# Reshaping a nanobody against an LprI domain

A bulky tryptophan sits on a helix of the lysozyme inhibitor LprI N-terminal domain-containing protein from Hyphomicrobiaceae, in the patch this nanobody was modelled against. Every structure and binding effect described here is a computational prediction, not a measurement.

The target: MIKMFYARSVIRPTAVAVLLALSTSAMTVSSAQAASHPSFNCRYADHITEYAICSSYWLGKLDRRMAYWFRKSMIRARHFGYARQERHEQRAWLRQRKACGGYKKCIARKYRQRIRILRNRATHV

The starting nanobody: EVQLVESGGGLVQPGGSLRLSCVGSGRTSSIDSMGWYRQAPGQEPEFLARIFGSSKTFYADSVKGRFTISRDLAKSTVYLQMDYLKPEDTAVYYCNAQLNERFADAWGQGTQVTVSS

Structure prediction before any mutation:
């Protein structure tokens, strides 16, 4: 098949040059925090509380966990006839979360307390 | 660990201005937001302003239009420019830094602002 011309190889590339390039790489502290994926659309986060949740991997994780237990509690609430009360309490809780402003510790505490309540309701009567 | 030191407090007449500074030291590259709070004697702490990164700002309604938060990332410093000060602004002012780690934060020890004739 086709033979290609080859250039005269005088080249003696050295692994030393590659090693020197690697050794001069700055060790920048990775700021790559895993993205926040809460249960709501962060494109529309306009309040400081939602913005803080959307900027925090850990708050996004707590929000997804709260949303999971809320869905489970709503299954039981619809079955036993208190779905309207459960939705009302969830809306009231969202206002309590909003009152934390952008303070992550406050927001996290509200999530943990709510998860405990919803989990108990979803698994007990 | 992050340490915060506030400065720029003092006595000022009503209608005057002050600029507070908060200098961070230690692991300051882990700070994702900085904010200001105040507490008057016998009252709960009040949120005033917070800046995320270098430019996204939020303000409490009580200070919007009078207070301006800004940040110099290279100096690890956050500022609070306070204009048109009123006697009701008298309080100890605290700086807060929130870290990008699991709900970690740091607080300064506070700087007194007194607005009085």
């Amino acid at each position: 098949m086709i033979k290609m011309f080859y250039a005269r190889s005088v080249i003696r590339p050295t692994a030393v040059a590659v090693l020197l390039a690697l050794s001069t790489s700055a060790m920048t502290v990775s700021s790559a925090q895993a993205a926040s994926h809460p249960s709501f659309n962060c494109r529309y986060a306009d309040h400081i509380t939602e913005y803080a949740i959307c900027s925090s991997y850990w708050l996004g994780k707590l929000d997804r966990r709260m949303a999971y237990w809320f869905r489970k509690s709503m299954i039981r609430a619809r079955h036993f006839g208190y779905a309207r009360q459960e939705r009302h309490e969830q809306r009231a809780w969202l206002r309590q979360r909003k009152a934390c402003g952008g303070y992550k510790k406050c927001i996290a505490r509200k999530y943990r307390q709510r998860i405990r309540i919803l989990r108990n309701r979803a698994t007990h009567v | 660990e992050v340490q915060l030191v506030e400065s720029g407090g003092g006595l000022v007449q009503p209608g005057g201005s002050l600029r507070l500074s908060c200098v961070g030291s230690g692991r300051t590259s882990s700070i994702d937001s900085m904010g200001w709070y105040r507490q008057a004697p016998g009252q709960e702490p009040e949120f005033l302003a917070r800046i995320f990164g270098s430019s996204k700002t939020f303000y409490a309604d009580s200070v919007k239009g009078r207070f301006t938060i800004s940040r110099d990332l290279a100096k690890s410093t956050v500022y609070l420019q306070m204009d048109y000060l009123k006697p009701e602004d008298t309080a100890v002012y605290y700086c807060n830094a929130q870290l990008n780690e699991r709900f970690a934060d740091a607080w300064g020890q506070g700087t007194q602002v007194t607005v009085s004739s």

Numbering runs sequentially along each chain, and mutations always belong to the nanobody.

## 1. L99F and N100S

In CDR3, Leu99 grazed the target's Lys104, while Asn100 brushed its Gln33 and Lys104. Computed binding went down. Phe99 made a backbone hydrogen bond to Lys104, and Ser100 made one to the target's Tyr57. However, the pose shifted, and the nanobody's Gln98 and Phe103 lost contacts that may have mattered more.

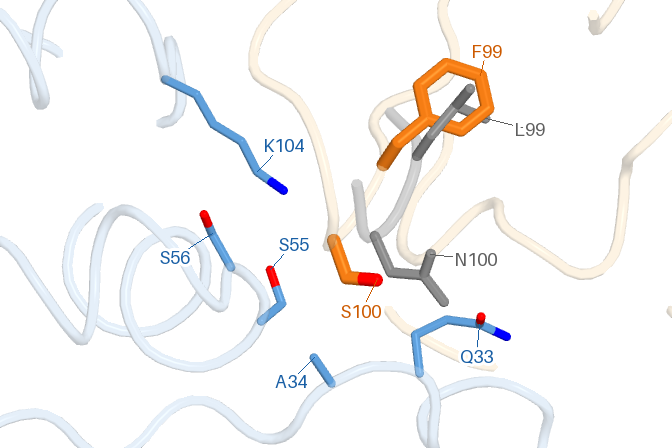
L99F and N100S near the target's Gln33, Ser56 and Lys104, with old side chains gray, new ones orange and target residues blue. Each close-up shows one of several predicted models, with close polar atoms joined by dashes; only those that persist from model to model count as bonds in the text.

## 2. R50K and F103Y

Arg50 in CDR2 lightly touched the target's Ile48 and Gly102. Phe103 in CDR3 nestled among the target's Trp58, Leu59, Leu62, Lys104 and Ala108. The calculation strongly disfavored this mutant and found no reliable pose. A hydroxyl may be costly in that greasy pocket, though R50K could share the blame.

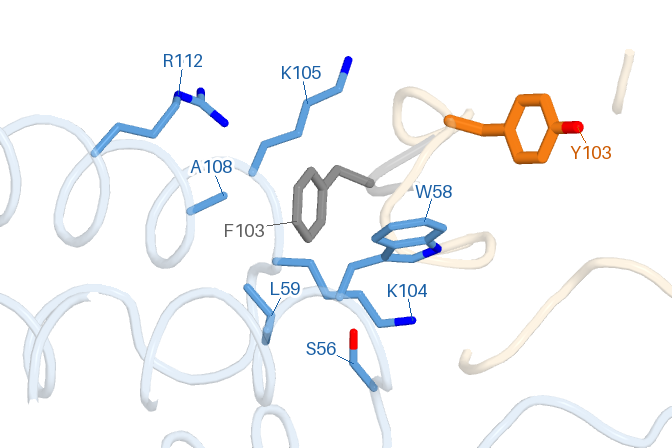
F103Y overlaid on the earlier pose, among the target's Trp58, Leu59 and Ala108.

## 3. R102F and D105W

In CDR3, Arg102 lay against the target's Trp58, while Asp105 hydrogen-bonded to its Tyr103 and formed a salt bridge with its Lys105. The mutant was expected to be a much weaker binder, and its placement was uncertain. Tryptophan cannot supply aspartate's negative charge, which is one plausible cause.

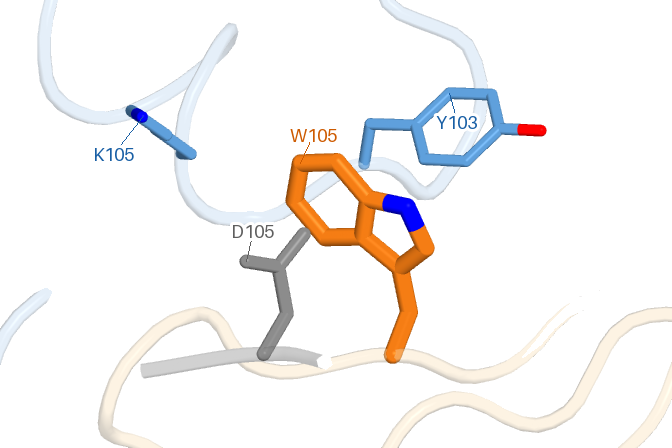
D105W beside the target's Tyr103 and Lys105.

## 4. F52Y, L99I and D105Y

Phe52 in CDR2 covered the target's Ile48, Tyr51 and Ala52. Leu99 skimmed its Lys104, and Asp105 held its Tyr103 and Lys105. Computed binding fell sharply, leaving no trustworthy pose. Losing the charge again may have hurt, as might adding a hydroxyl over a hydrophobic helix face.

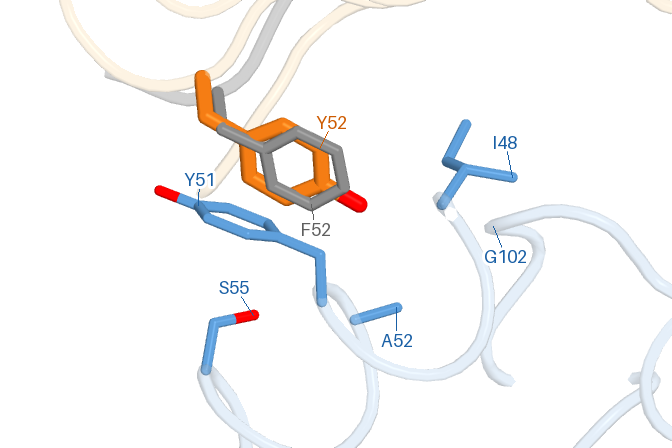
F52Y overlaid on the earlier pose, facing the target's Ile48, Tyr51 and Ala52.

## 5. S29D and A104G

Neither Ser29 in CDR1 nor Ala104 in CDR3 had a steady partner on the target. The pair was expected to enhance affinity and joined the best design so far. Asp29 still had no lasting contact, and Gly104 only brushed the target's Lys105. Contacts do not explain the gain, though glycine might let the loop bend more easily.

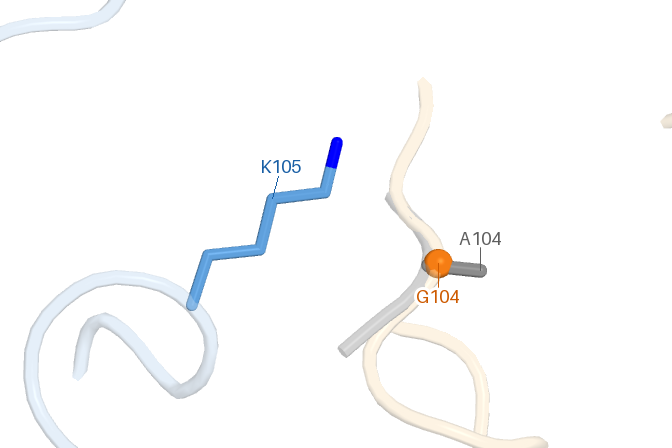
A104G near the target's Lys105, with the old nanobody overlaid on the new pose.

## 6. F52Y, F58H and F103Y

Phe52 and Phe58 in CDR2 shared the target's Ile48 and Tyr51, while Phe103 filled the pocket by its Trp58. Changing all three was expected to hurt badly, and no convincing pose emerged. Each mutation made a ring more polar, which probably suited these hydrophobic surfaces poorly.

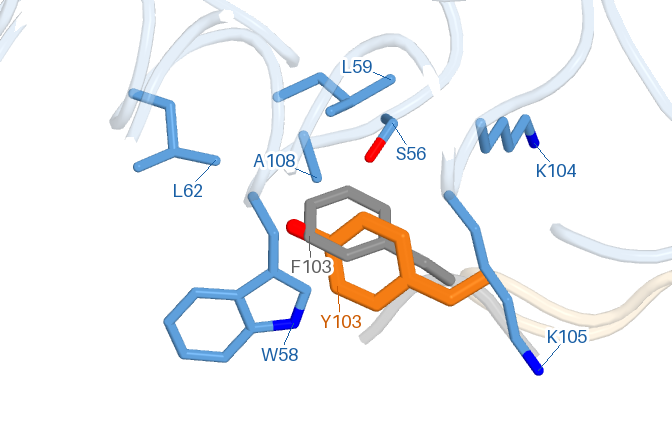
F103Y among the target's Trp58, Leu59, Leu62 and Ala108.

## 7. D29Q, N96Y and Q98R

Asp29 had no steady contact, and Asn96 in CDR3 grazed the target's Tyr103. Gln98 hydrogen-bonded to the target backbone at Gly102 and Lys104. Computed binding dropped steeply, with no dependable pose. The larger side chains at 96 and 98 may have crowded that loop, and arginine would bring positive charge toward two target lysines.

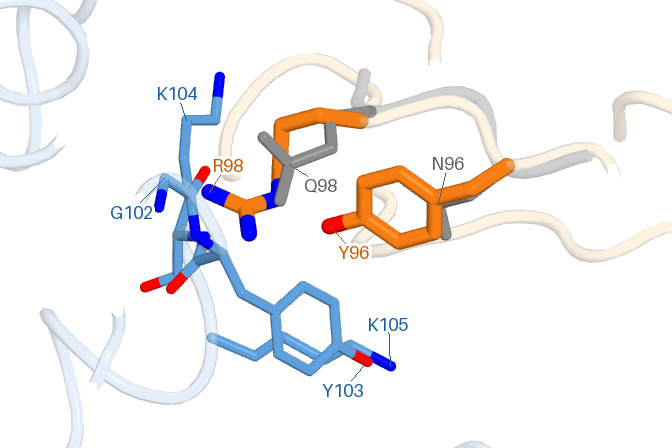
Q98R and N96Y overlaid on the earlier pose, by the target's Gly102, Tyr103, Lys104 and Lys105.

## 8. F58K, N100S and D105W

Phe58 rested on the target's Ile48 and Tyr51, Asn100 skimmed its Gln33, Trp58 and Lys104, and Asp105 paired with its Lys105. The combination was expected to reduce affinity greatly and could not be placed reliably. Giving up both an aromatic contact and a salt bridge is a likely reason.

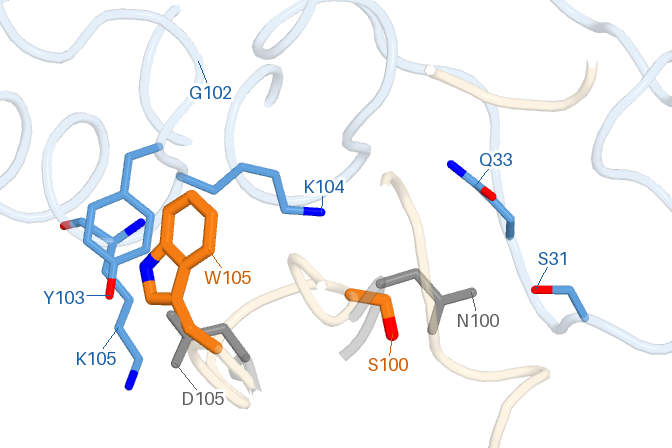
D105W and N100S overlaid on the earlier pose, near the target's Gln33, Tyr103 and Lys105.

## 9. I31L, N100T and G104Y

Ile31 in CDR1 had no steady contact, Asn100 remained at the fringe, and Gly104 brushed the target's Lys105. Computed binding went up, and all three mutations entered the best design so far. Thr100 only grazed the target's Trp58 and Lys104, while Leu31 and the nanobody's Tyr104 had no lasting partners. These contacts leave the improvement unexplained.

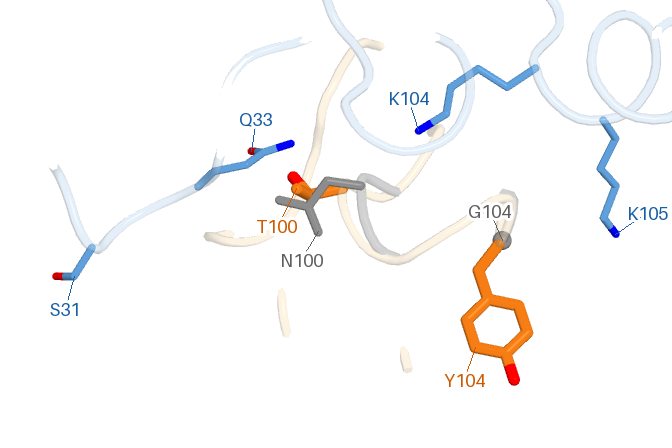
N100T and G104Y near the target's Gln33, Lys104 and Lys105.

## 10. L31I, Q98N and T100N

Leu31 had no regular partner, Gln98 gripped the target backbone at Gly102 and Lys104, and Thr100 sat lightly by its Trp58 and Lys104. This mutant was strongly disfavored by the calculation. Asn98 kept only the Gly102 hydrogen bond and no longer lay against the target's Tyr103, while Asp105 lost its packing on the target's Lys105. A looser hold on this stretch may have contributed.

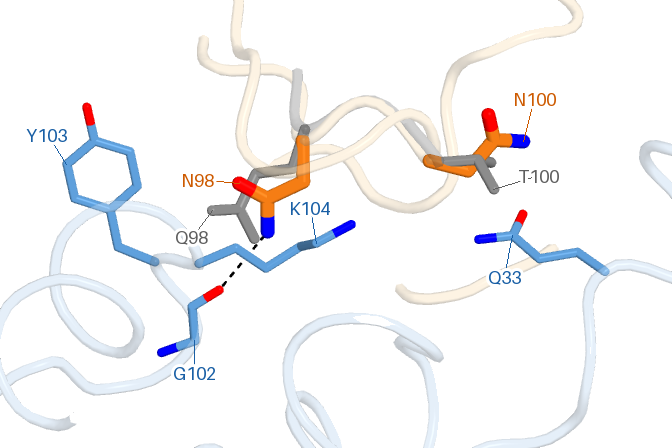
Q98N and T100N by the target's Gly102, Tyr103 and Lys104, with the old nanobody overlaid on the new pose.

## 11. Q98L, T100K and Y104G

Gln98 supplied two hydrogen bonds to the target backbone, Thr100 made glancing contacts, and the nanobody's Tyr104 had no steady ones. A much weaker binder was expected, with no credible pose. Leucine's side chain cannot make those bonds, and Lys100 may have been repelled by the target's Lys104.

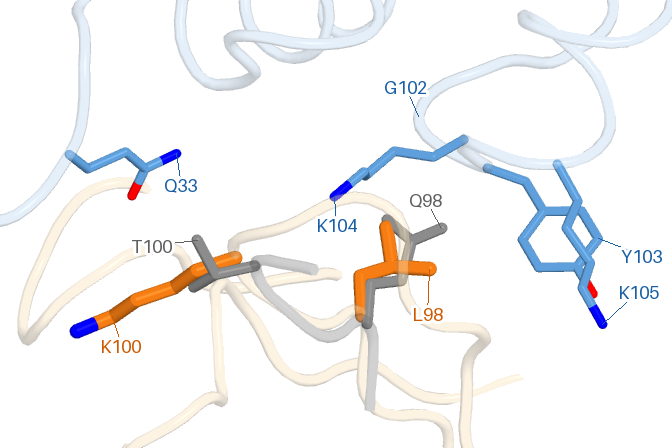
Q98L and T100K overlaid on the earlier pose, near the target's Gly102, Tyr103 and Lys104.

## 12. K56W and T100S

Lys56 in CDR2 leaned on the target's Tyr51, and Thr100 skimmed its Trp58 and Lys104. The calculation heavily disfavored the pair and gave no reliable placement. Tryptophan may be too bulky here, although the serine's effect cannot be separated out.

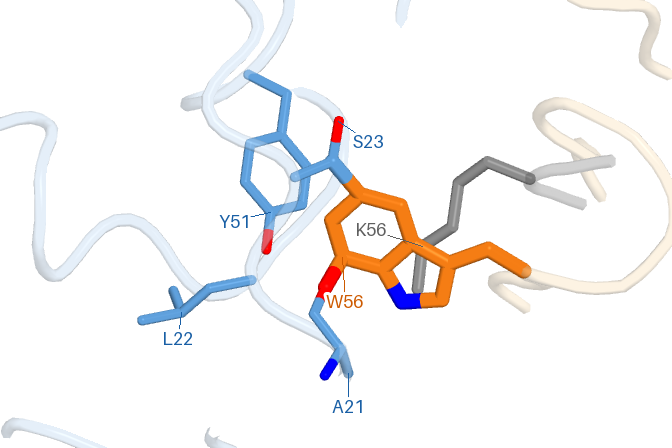
K56W near the target's Leu22 and Tyr51.

## 13. K56I, T100D and E101V

Lys56 touched the target's Tyr51, while Thr100 and its CDR3 neighbor Glu101 both grazed the target's Trp58. Computed binding went far down. Yet Ile56 still met Tyr51, Val101 still brushed Trp58, and Asp100 gained a hydrogen bond to the target's Ser56 and a salt bridge with its Lys104. Leu99 lost a backbone hydrogen bond to Lys104, but the contacts hardly account for so large a drop.

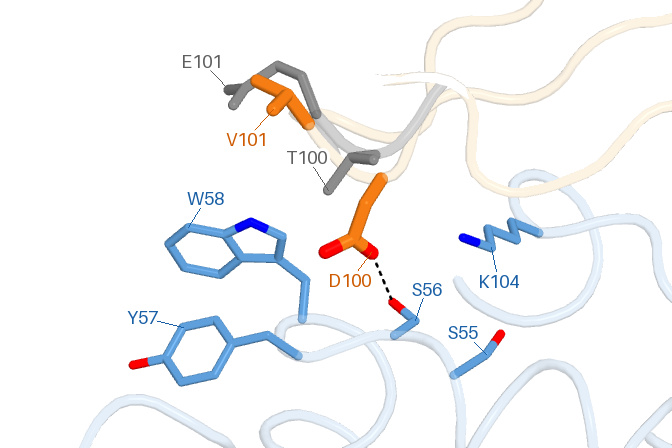
T100D and E101V near the target's Ser56, Trp58 and Lys104, with the old nanobody overlaid on the new pose.

## 14. Q98N, T100N and Y104G

Gln98 held the target backbone at Gly102 and Lys104, Thr100 was peripheral, and the nanobody's Tyr104 lacked a steady partner. The trio was expected to help and was carried into the best design so far.

Asn98 kept both hydrogen bonds, while Asn100 and Gly104 had no steady contacts. Leu99's backbone bond was lost, but framework Tyr37 gained hydrogen bonds to the target backbone at Cys100 and Gly101, and framework Phe47 settled against Gly101. Mutant 10 had the same two asparagines, so their effect apparently depends on the nanobody's position 31, position 104 or both.

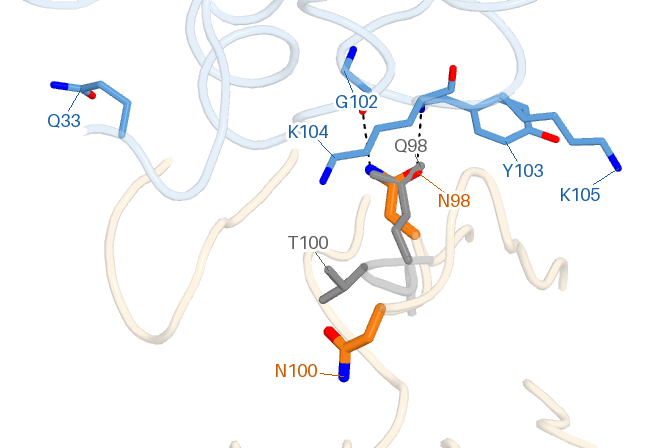
Q98N and T100N by the target's Gly102, Tyr103 and Lys104.

## 15. F52I, F58Y and N98T

Phe52 and Phe58 together covered the target's His47, Ile48, Tyr51 and Ala52, and Asn98 bonded to its backbone. The mutations were expected to reduce affinity severely, and the pose became uncertain. Isoleucine lacks a flat ring, tyrosine adds polarity and threonine has less reach, so any of them could be responsible.

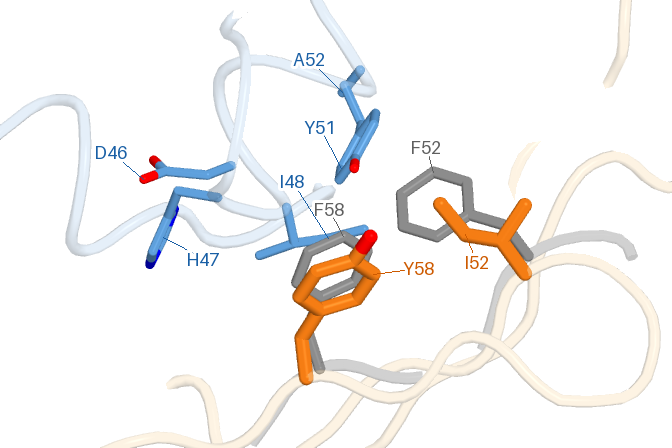
F58Y and F52I facing the target's His47, Ile48, Tyr51 and Ala52.

## What this target wants

Mutant 14 was the best overall, with a confidently modelled interface and far better computed binding than the start. Its net changes were S29D, I31L, Q98N and A104G.

The final nanobody: EVQLVESGGGLVQPGGSLRLSCVGSGRTDSLDSMGWYRQAPGQEPEFLARIFGSSKTFYADSVKGRFTISRDLAKSTVYLQMDYLKPEDTAVYYCNANLNERFGDAWGQGTQVTVSS

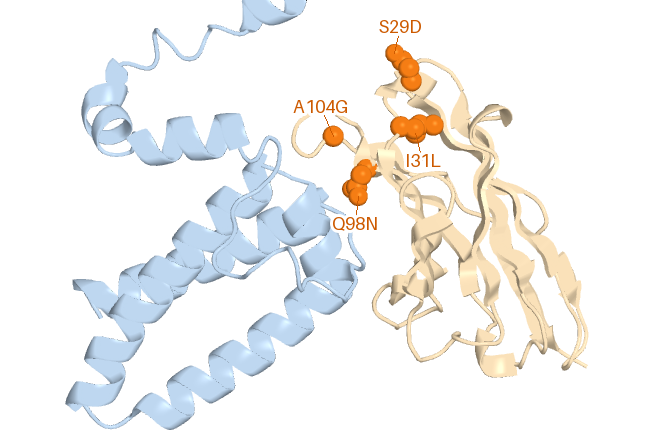
The final complex, with the target pale blue, the nanobody pale orange and side chains that differ from the start as orange spheres.

Because mutations always came in groups, each preference is an inference. The predictions favor nonpolar rings on two target patches: the nanobody's Phe47, Phe52 and Phe58 around Ile48, and its Phe103 in the pocket of Trp58, Leu59, Leu62 and Ala108. They also favor keeping the nanobody's Lys56 on the target's Tyr51, and its Arg102 on the target's Trp58.

The target's stretch from Cys100 to Lys105 appears to want polar partners. In the nanobody, these are an amide at 98, Tyr37 and Arg50 for backbone hydrogen bonds, Asp105 and Trp107 for the target's Tyr103, and Asp32 and Asp105 for the two lysines.

The predictions argue against more polar rings at nanobody positions 52, 58 and 103, aromatics at 105, and giving up the amide at 98. Computed gains came largely with changes at the margins, so those positions are worth exploring in combination while the central contacts are preserved.